# Nanobody mutations against 2-(R)-hydroxypropyl-CoM dehydrogenase

The nanobody covered a mostly helical surface of the bacterial enzyme 2-(R)-hydroxypropyl-CoM dehydrogenase. Two helical stretches supplied largely nonpolar side chains, with a histidine and several charged residues alongside.

Target sequence: MLESQGRVAMVSGASRGIGRAVVERLLESGFTVSAGMRSPDALPEHPRLSRHRYDAEDLASAEGWVAGTLARHGRLDGLVNAAGINPMAGLHDADETALDALWRVNVKGPARLIRLAWPHLVAAGHGRVVNLSSLSGKRVKNANLGYAMSKFAVVALTHEVRREGWEQGIRATAVCPSFVNTDMTGHVTSWPREKMTQPADLARLIETCLLLPDEAVVAELLVNCRLEDLF

Starting nanobody (VHH, 118 residues): QWQLVESGGGLVQAGGSLRLSCTASGFSFSDSLLGWYRQTAGNEREWVAFIYLSGVAYVADSVKGRFTISRDNAKNTVYLQMNSLKPEDTAVYYCAAFDYKETRRFHWGQGTPVTVSS

Computed backbone of the complex, before any changes:
């Protein structure tokens, strides 16, 4: 296991849900955390936490966040892409606005952050990237085609990061949960919230992915709170 | 072939200034992130400054207000202006270039020693 102390991790989507749980877990384990969120004052202060405005649709915010991380902490060891949206975008919808937003936020946002962070992850020597996908990125089951397409693309992005970064010490994991007990699943009535994957438990798994040595790559981490035929 | 050559290091008294230069050849300088790192004996390399392709520059908090990075694409040269130098700035300074276009790797200079006497 890599040492958590002295390692710097960027976490997007940090104000709530999985991203917030990741921030809390990483601070508890000794990481320095650079949190990216739309409203930076949503997190309480911590000596090893810096808070930055990040909007996945705003290139300048992504540039400013990466640069601010370097200016404040001097290195970048990990990037957790936990920001995402889930508007309905069905196959038969004539209005393509939601589909476009899914692409910009769930796919281009993470890809852009990875590109901007890449030199710094290389320089750190054991760079780690975790992208929040979904089981919707592994199979089509729910009625939201646009979300599934965006999450399949995140899995593809993650494998490209693994391939291009391998010889430079970068490792990457696509984390593919089913239901996680967050506001994003607030509309779900078919499965009890206490039987969903809890954000804190997912955060513990993500921490592990950030600390695994170069030889113990987890390429995809499939997390299901219920039995499906294939996972 | 990729080459980065630093110059401008040396011995200086605390409070003084130095200007480091790094001239590059063999790669697409204008398509590269350019920067400076420094290293003291027995320690890992420490980031000092970066300047992006766009010309937007950032420096580490430990040197903010004292160090300035700039680039001249016409001369394939990146500069580090170091003012108000302190003994803790003593290190070997390395020029670095990350080539986004072709290699997607860091290219490093040989390093230039800087000694700041108290």
């Amino acid at each position: 296991m890599l040492e958590s102390q002295g390692r710097v991790a960027m976490v997007s989507g940090a104000s709530r849900g999985i991203g917030r749980a990741v921030v809390e877990r990483l601070l508890e384990s000794g990481f320095t955390v650079s949190a990216g969120m739309r409203s930076p004052d949503a997190l309480p202060e911590h000596p090893r936490l810096s808070r930055h405005r990040y909007d996945a649709e705003d290139l300048a915010s992504a540039e400013g966040w990466v640069a601010g991380t370097l200016a404040r902490h001097g290195r970048l060891d990990g990037l957790v892409n936990a920001a995402g949206i889930n508007p309905m975008a069905g196959l038969h919808d004539a209005d393509e606005t939601a589909l476009d937003a899914l692409w910009r936020v769930n796919v281009k946002g993470p890809a852009r952050l990875i590109r901007l962070a890449w030199p710094h992850l290389v320089a750190a020597g054991h760079g780690r990237v975790v992208n929040l996908s979904s089981l919707s990125g592994k199979r089509v089951k729910n009625a939201n085609l646009g979300y599934a397409m965006s999450k399949f693309a995140v899995v593809a992005l993650t494998h490209e990061v693994r391939r291009e970064g391998w010889e430079q010490g970068i490792r990457a994991t696509a984390v593919c949960p089913s239901f996680v007990n967050t506001d994003m699943t607030g509309h779900v009535t078919s499965w009890p919230r206490e039987k969903m994957t809890q954000p804190a438990d997912l955060a513990r798994l993500i921490e592990t992915c950030l600390l695994l040595p170069d030889e113990a790559v987890v390429a995809e981490l499939l997390v299901n709170c219920r039995l499906e035929d294939l996972f | 072939q990729w080459q980065l050559v630093e110059s401008g290091g040396g011995l200086v008294q605390a409070g003084g200034s130095l200007r480091l230069s790094c001239t590059a050849s063999g790669f697409s300088f204008s398509d590269s992130l350019l920067g400076w790192y420094r290293q003291t004996a027995g320690n890992e390399r420490e980031w000092v400054a970066f300047i992006y392709l766009s010309g937007v520059a950032y420096v580490a908090d430990s040197v903010k207000g004292r160090f300035t990075i700039s680039r001249d694409n016409a001369k394939n040269t990146v500069y580090l202006q170091m003012n108000s130098l302190k003994p803790e700035d003593t290190a070997v300074y390395y020029c670095a270039a990350f080539d986004y276009k072709e290699t997607r790797r860091f290219h490093w200079g040989q390093g230039t020693p800087v000694t700041v006497s108290s």

All structures and binding outcomes here were computed, with no measurements behind them. Numbering runs sequentially along each chain rather than by an antibody scheme. Each trial modified the parent sequence, meaning the best design up to that point.

## Trial 1: Tyr52Thr and Phe98Arg

In the binder, Tyr52 of CDR2 hydrogen-bonded to target His120, and Phe98 of CDR3 lay against target Trp118 and Pro119. Relative to the parent sequence, substituting threonine and arginine weakened the predicted association. No reliable bound arrangement emerged, and neither mutation could be blamed individually.

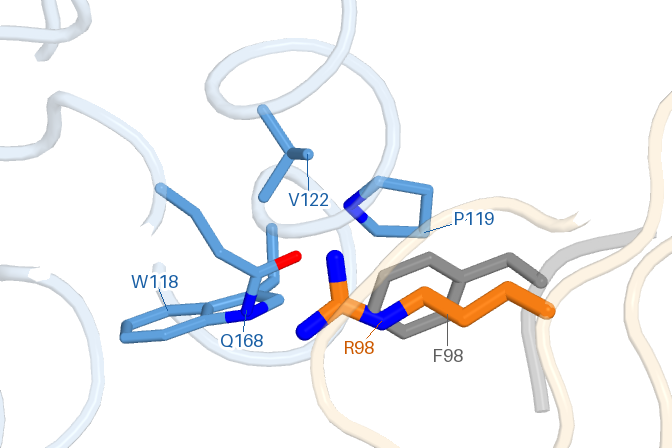
Phe98Arg laid onto the parent's pose, with the old side chain gray, the new one orange, and target Trp118, Pro119, Val122 and Gln168 blue. Each close-up shows one of several predicted models, with close polar atoms joined by dashes; the description keeps to bonds found in a majority of the models.

## Trial 2: Tyr100Asp

Aspartate replaced CDR3 Tyr100, which rested on target Arg115 and Pro119. The variant was predicted to associate less readily than the parent sequence. Its placement was uncertain, but the cost of holding a charge near the nonpolar proline may have outweighed any attraction to the arginine.

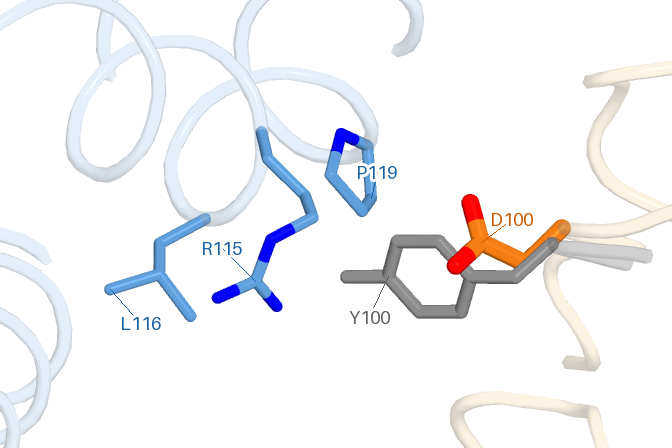
Tyr100Asp beside target Arg115, Leu116 and Pro119.

## Trial 3: Phe98Trp and Arg104Asn

This pair enlarged the ring facing target Trp118 and Pro119 and replaced CDR3 Arg104, which made a salt bridge with target Glu164 and a backbone hydrogen bond to Gln168. Together, the mutations lowered predicted affinity. The complex could not be modelled confidently. Asparagine cannot form the salt bridge, a plausible cost, although this trial did not separate the two changes.

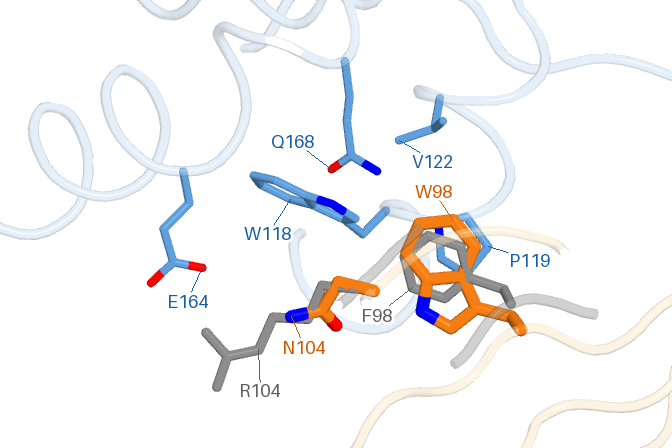
Phe98Trp and Arg104Asn with target Trp118, Pro119, Val122, Glu164 and Gln168.

## Trial 4: Phe98Leu

Leucine replaced the binder's ring against target Trp118 and Pro119. Computed affinity fell relative to the parent sequence. No dependable structure resulted, but the decline suggested that hydrophobicity alone could not substitute for a broad aromatic face.

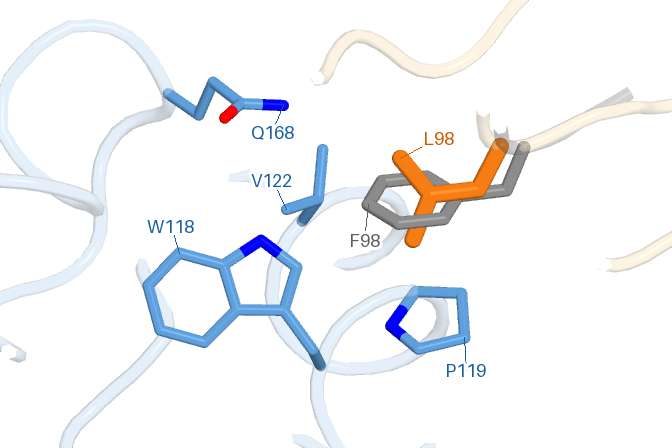
Phe98Leu near target Trp118, Pro119, Val122 and Gln168.

## Trial 5: Leu33Lys

CDR1 Leu33, which contacted target Pro119, became lysine. Predicted binding was impaired. The new contacts could not be established; one possibility was that lysine's charge lost favorable hydration beside the proline.

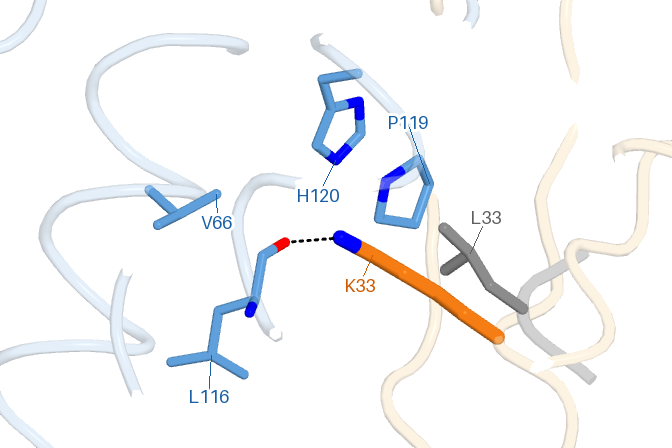
Leu33Lys with target Val66, Leu116, Pro119 and His120.

## Trial 6: Phe98Ala

Alanine reduced the side chain covering target Trp118 and Pro119 to a methyl group. This variant was expected to bind less tightly than the parent sequence. It had no well-defined placement, and, as with leucine, lost aromatic packing was the likely cause.

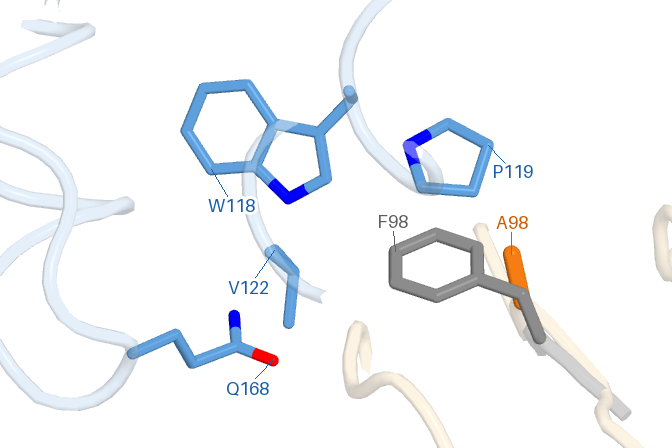
Phe98Ala facing target Trp118, Pro119, Val122 and Gln168.

## Trial 7: Tyr100Phe

This mutation removed the hydroxyl from binder Tyr100, which sat against target Arg115 and Pro119. It left the predicted association essentially unaltered. Phe100 kept the proline contact but lost the arginine, while binder Phe98 gained contact with target Val122. The hydroxyl appeared dispensable, but the mutation was not adopted.

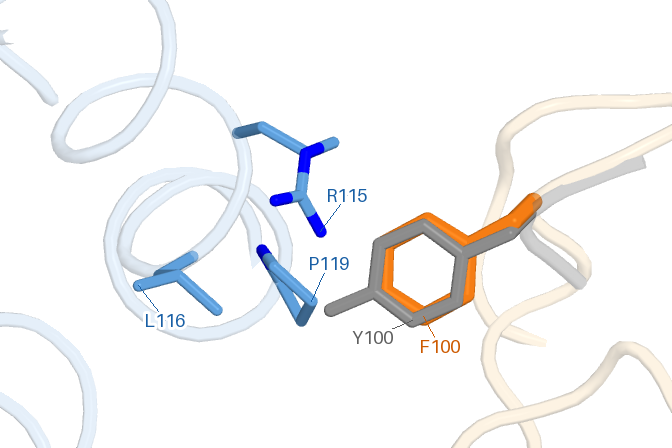
Tyr100Phe alongside target Arg115, Leu116 and Pro119.

## Trial 8: Tyr100Ile

Branched isoleucine replaced the same ring over target Arg115 and Pro119. The variant was modelled as associating about as readily as the parent sequence. Ile100 made no persistent target contact, suggesting that aspartate's earlier penalty came from its charge more than from the missing ring.

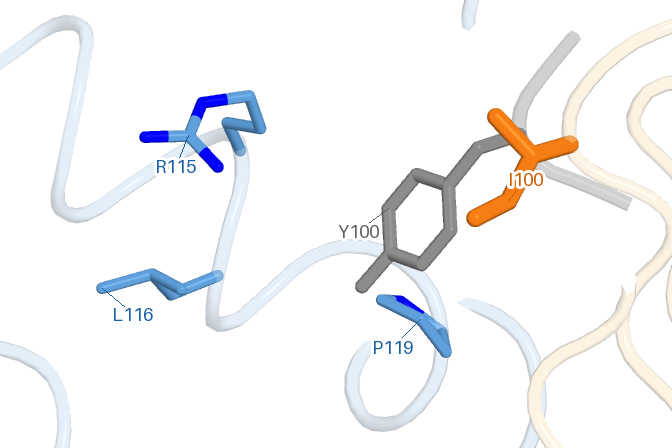
Tyr100Ile near target Arg115, Leu116 and Pro119.

## Trial 9: Tyr52Arg

Arginine replaced binder Tyr52, the hydrogen-bond partner of target His120. This kept predicted affinity about the same. Arg52 only grazed target Glu63, Val66 and Leu116, so the original hydrogen bond was probably not essential. The starting design remained the parent sequence.

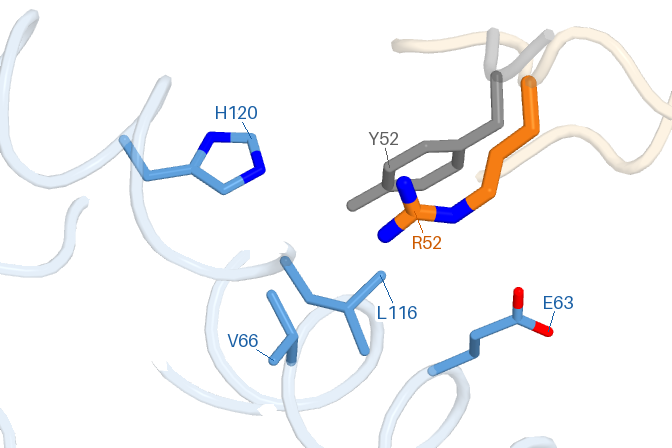
Tyr52Arg with target Glu63, Val66, Leu116 and His120.

## Trial 10: Val56Phe

CDR2 Val56, which had no consistent contact with the target, became phenylalanine. Predicted affinity rose sharply, and the variant became the parent sequence.

Phe56 packed against target Glu63 and Ala67. Binder Tyr52 exchanged its hydrogen bond to target His120 for one to the backbone of Leu116, also leaning on that residue, and binder Ser54 gained a hydrogen bond to target Glu63. The larger side chain probably covered helix surface beyond valine's reach, with the neighboring adjustments perhaps adding to the gain.

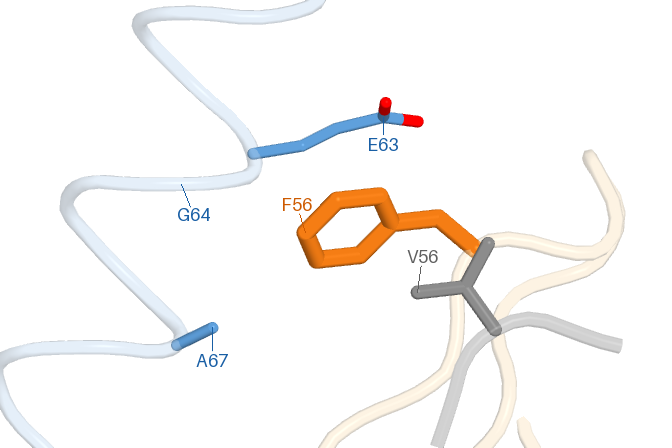
Val56Phe beside target Glu63, Gly64 and Ala67.

## Trial 11: Tyr52Trp

Binder Tyr52, now touching target Leu116 and hydrogen-bonded to its backbone, became tryptophan. Modelled binding was impaired, so tyrosine stayed.

Trp52 retained the packing without the hydrogen bond. Binder Ser54 lost its bond to target Glu63, while framework Asp61 gained a backbone-to-backbone bond with target Ala71. The rigid, bulky indole may have disturbed the polar contacts of CDR2.

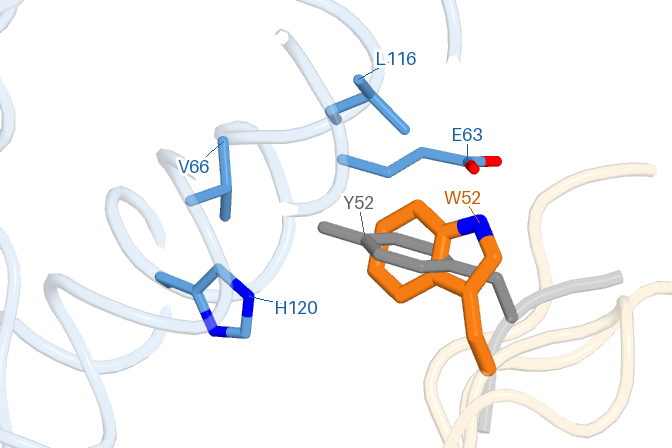
Tyr52Trp among target Glu63, Val66, Leu116 and His120.

## Trial 12: Phe106Asn

CDR3 Phe106, lying across target Pro119 and Ala123, became asparagine. The variant was predicted to bind less tightly than the parent sequence and was set aside.

Asn106 hydrogen-bonded to the backbone of target Pro119, which apparently did not repay the lost nonpolar packing. Elsewhere, binder Phe50 gained target Ala67 and Leu70, binder Tyr58 traded target Leu70 and His120 for Ala71, and framework Trp47 lost target Gly74.

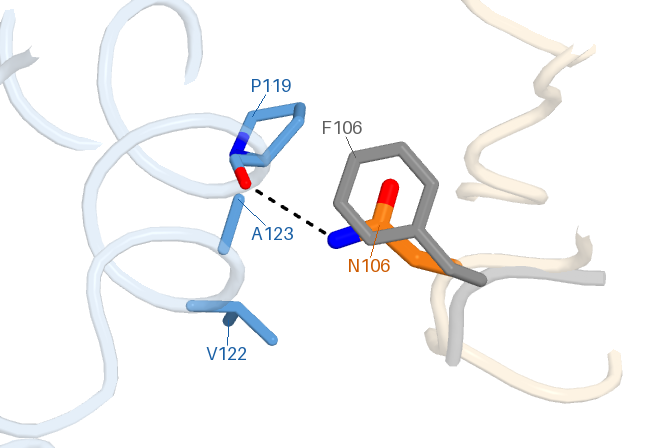
Phe106Asn with target Pro119, Val122 and Ala123.

## Trial 13: Leu33Gln and Phe98Trp

Glutamine replaced binder Leu33, which touched target Pro119, and tryptophan replaced binder Phe98, which covered target Trp118, Pro119 and Val122. The pair strengthened the predicted association, and both mutations were carried forward.

Gln33 only brushed the proline, while Trp98 lay against target Trp118 and Pro119. Binder Phe50 also reached that proline, and binder Asp61 formed a backbone bond with target Ala71. Binder Ser54 and Tyr100 lost their contacts with target Glu63 and Arg115, respectively. Glutamine may have accommodated the larger ring, but this trial alone could not apportion credit.

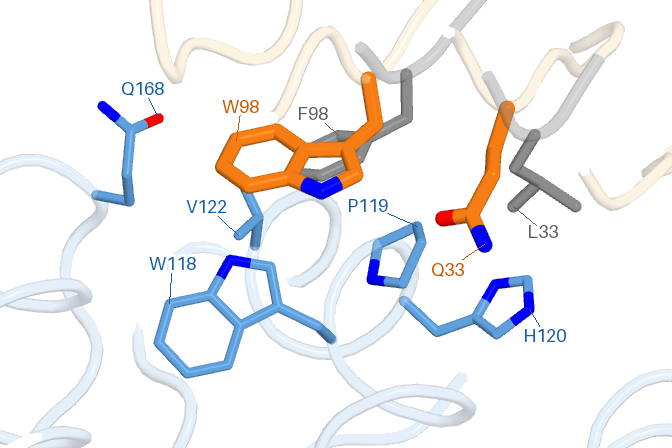
Leu33Gln and Phe98Trp around target Trp118, Pro119, His120, Val122 and Gln168.

## Trial 14: Gln33Leu

Binder Gln33, in light contact with target Pro119, reverted to leucine while Trp98 remained. The variant was predicted to associate far less readily than the parent sequence, so glutamine was retained.

Leu33 pressed against the proline again. Binder Tyr100 gained contact there and a hydrogen bond to the backbone of target Arg115, but binder Phe50 and Trp47 lost target Pro119 and Gly74, respectively. The reversion isolated glutamine's value alongside Trp98. Branched leucine and tryptophan possibly crowded the same proline, which could also have affected trial 3.

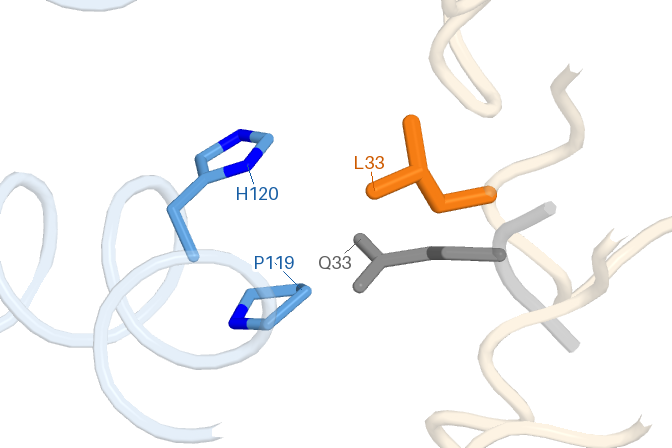
Gln33Leu beside target Pro119 and His120.

## Trial 15: Phe106Trp

Tryptophan replaced binder Phe106, which now spanned target Pro119, Val122 and Ala123. The mutation greatly lowered computed affinity and was dropped.

Trp106 touched the proline and hydrogen-bonded to its backbone, but lost the other two residues. Binder Trp47 and Phe50 again lost target Gly74 and Pro119, and binder Tyr52 switched its hydrogen bonding from the backbone of target Leu116 to those of Glu63 and Ala67. The indole was probably too large to fit without shifting the interface.

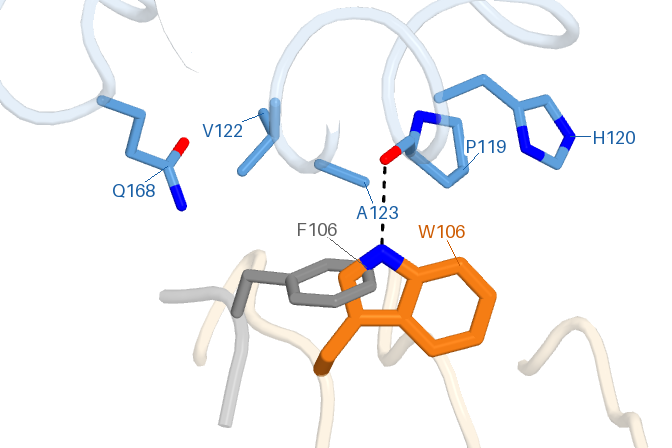
Phe106Trp with target Pro119, His120, Val122, Ala123 and Gln168.

## Trial 16: Phe50Asn

CDR2 Phe50, set against target Pro119 and His120, became asparagine. Predicted affinity rose relative to the parent sequence, and the mutation was kept.

Asn50 retained only the histidine contact. Binder Tyr52 moved its hydrogen bond from the backbone of target Leu116 to that of Glu63, packing there too, and binder Tyr100 bonded to the backbone of target Arg115. A smaller, polar neighbor may have suited the histidine and let nearby residues settle.

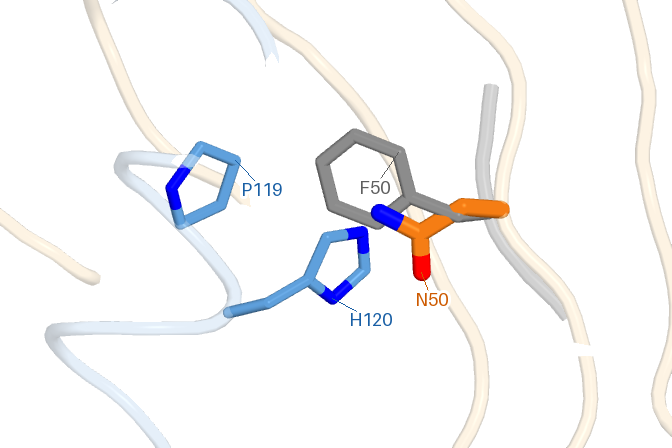
Phe50Asn near target Pro119 and His120.

## Leu33Gln, Phe50Asn, Val56Phe and Phe98Trp together

The best design carried these four mutations. Its predicted binding was far better than the start's, and its interface was modelled confidently.

Final sequence: QWQLVESGGGLVQAGGSLRLSCTASGFSFSDSQLGWYRQTAGNEREWVANIYLSGFAYVADSVKGRFTISRDNAKNTVYLQMNSLKPEDTAVYYCAAWDYKETRRFHWGQGTPVTVSS

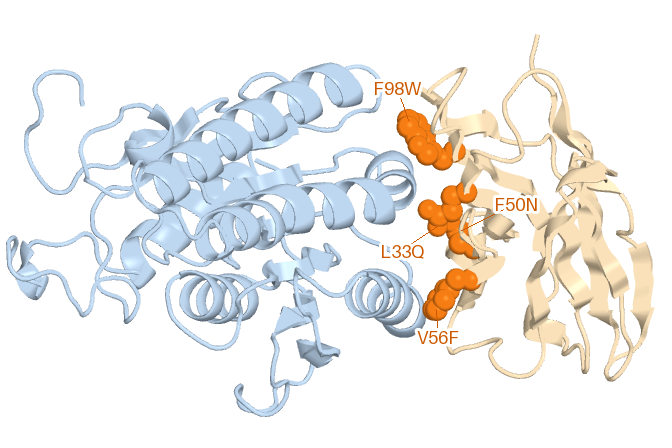
The whole final complex, with the target pale blue, the binder pale orange, and side chains differing from the start as orange spheres.

The predictions favored aromatic cover around target Pro119. Binder position 98 needed a ring against target Trp118, with tryptophan favored when paired with neutral Gln33. Position 106 preferred phenylalanine over target Val122 and Ala123. Phe56, reaching target Ala67, gave the largest single improvement, and the small, polar Asn50 was preferred beside target His120. Positions 52 and 100 were more tolerant in the starting design.

The final model also relied on binder Trp47 and Tyr58 against target Leu70 and His120, and on salt bridges from binder Glu44 and Arg104 to target Arg75 and Glu164, respectively. None of these was tested alone.

The predictions disfavored smaller aliphatic residues at 98, lysine at 33, leucine at 33 alongside Trp98, aspartate at 100, and tryptophan at 52. At 106, they favored keeping the phenyl ring's nonpolar fit over gaining a hydrogen bond with asparagine or tryptophan.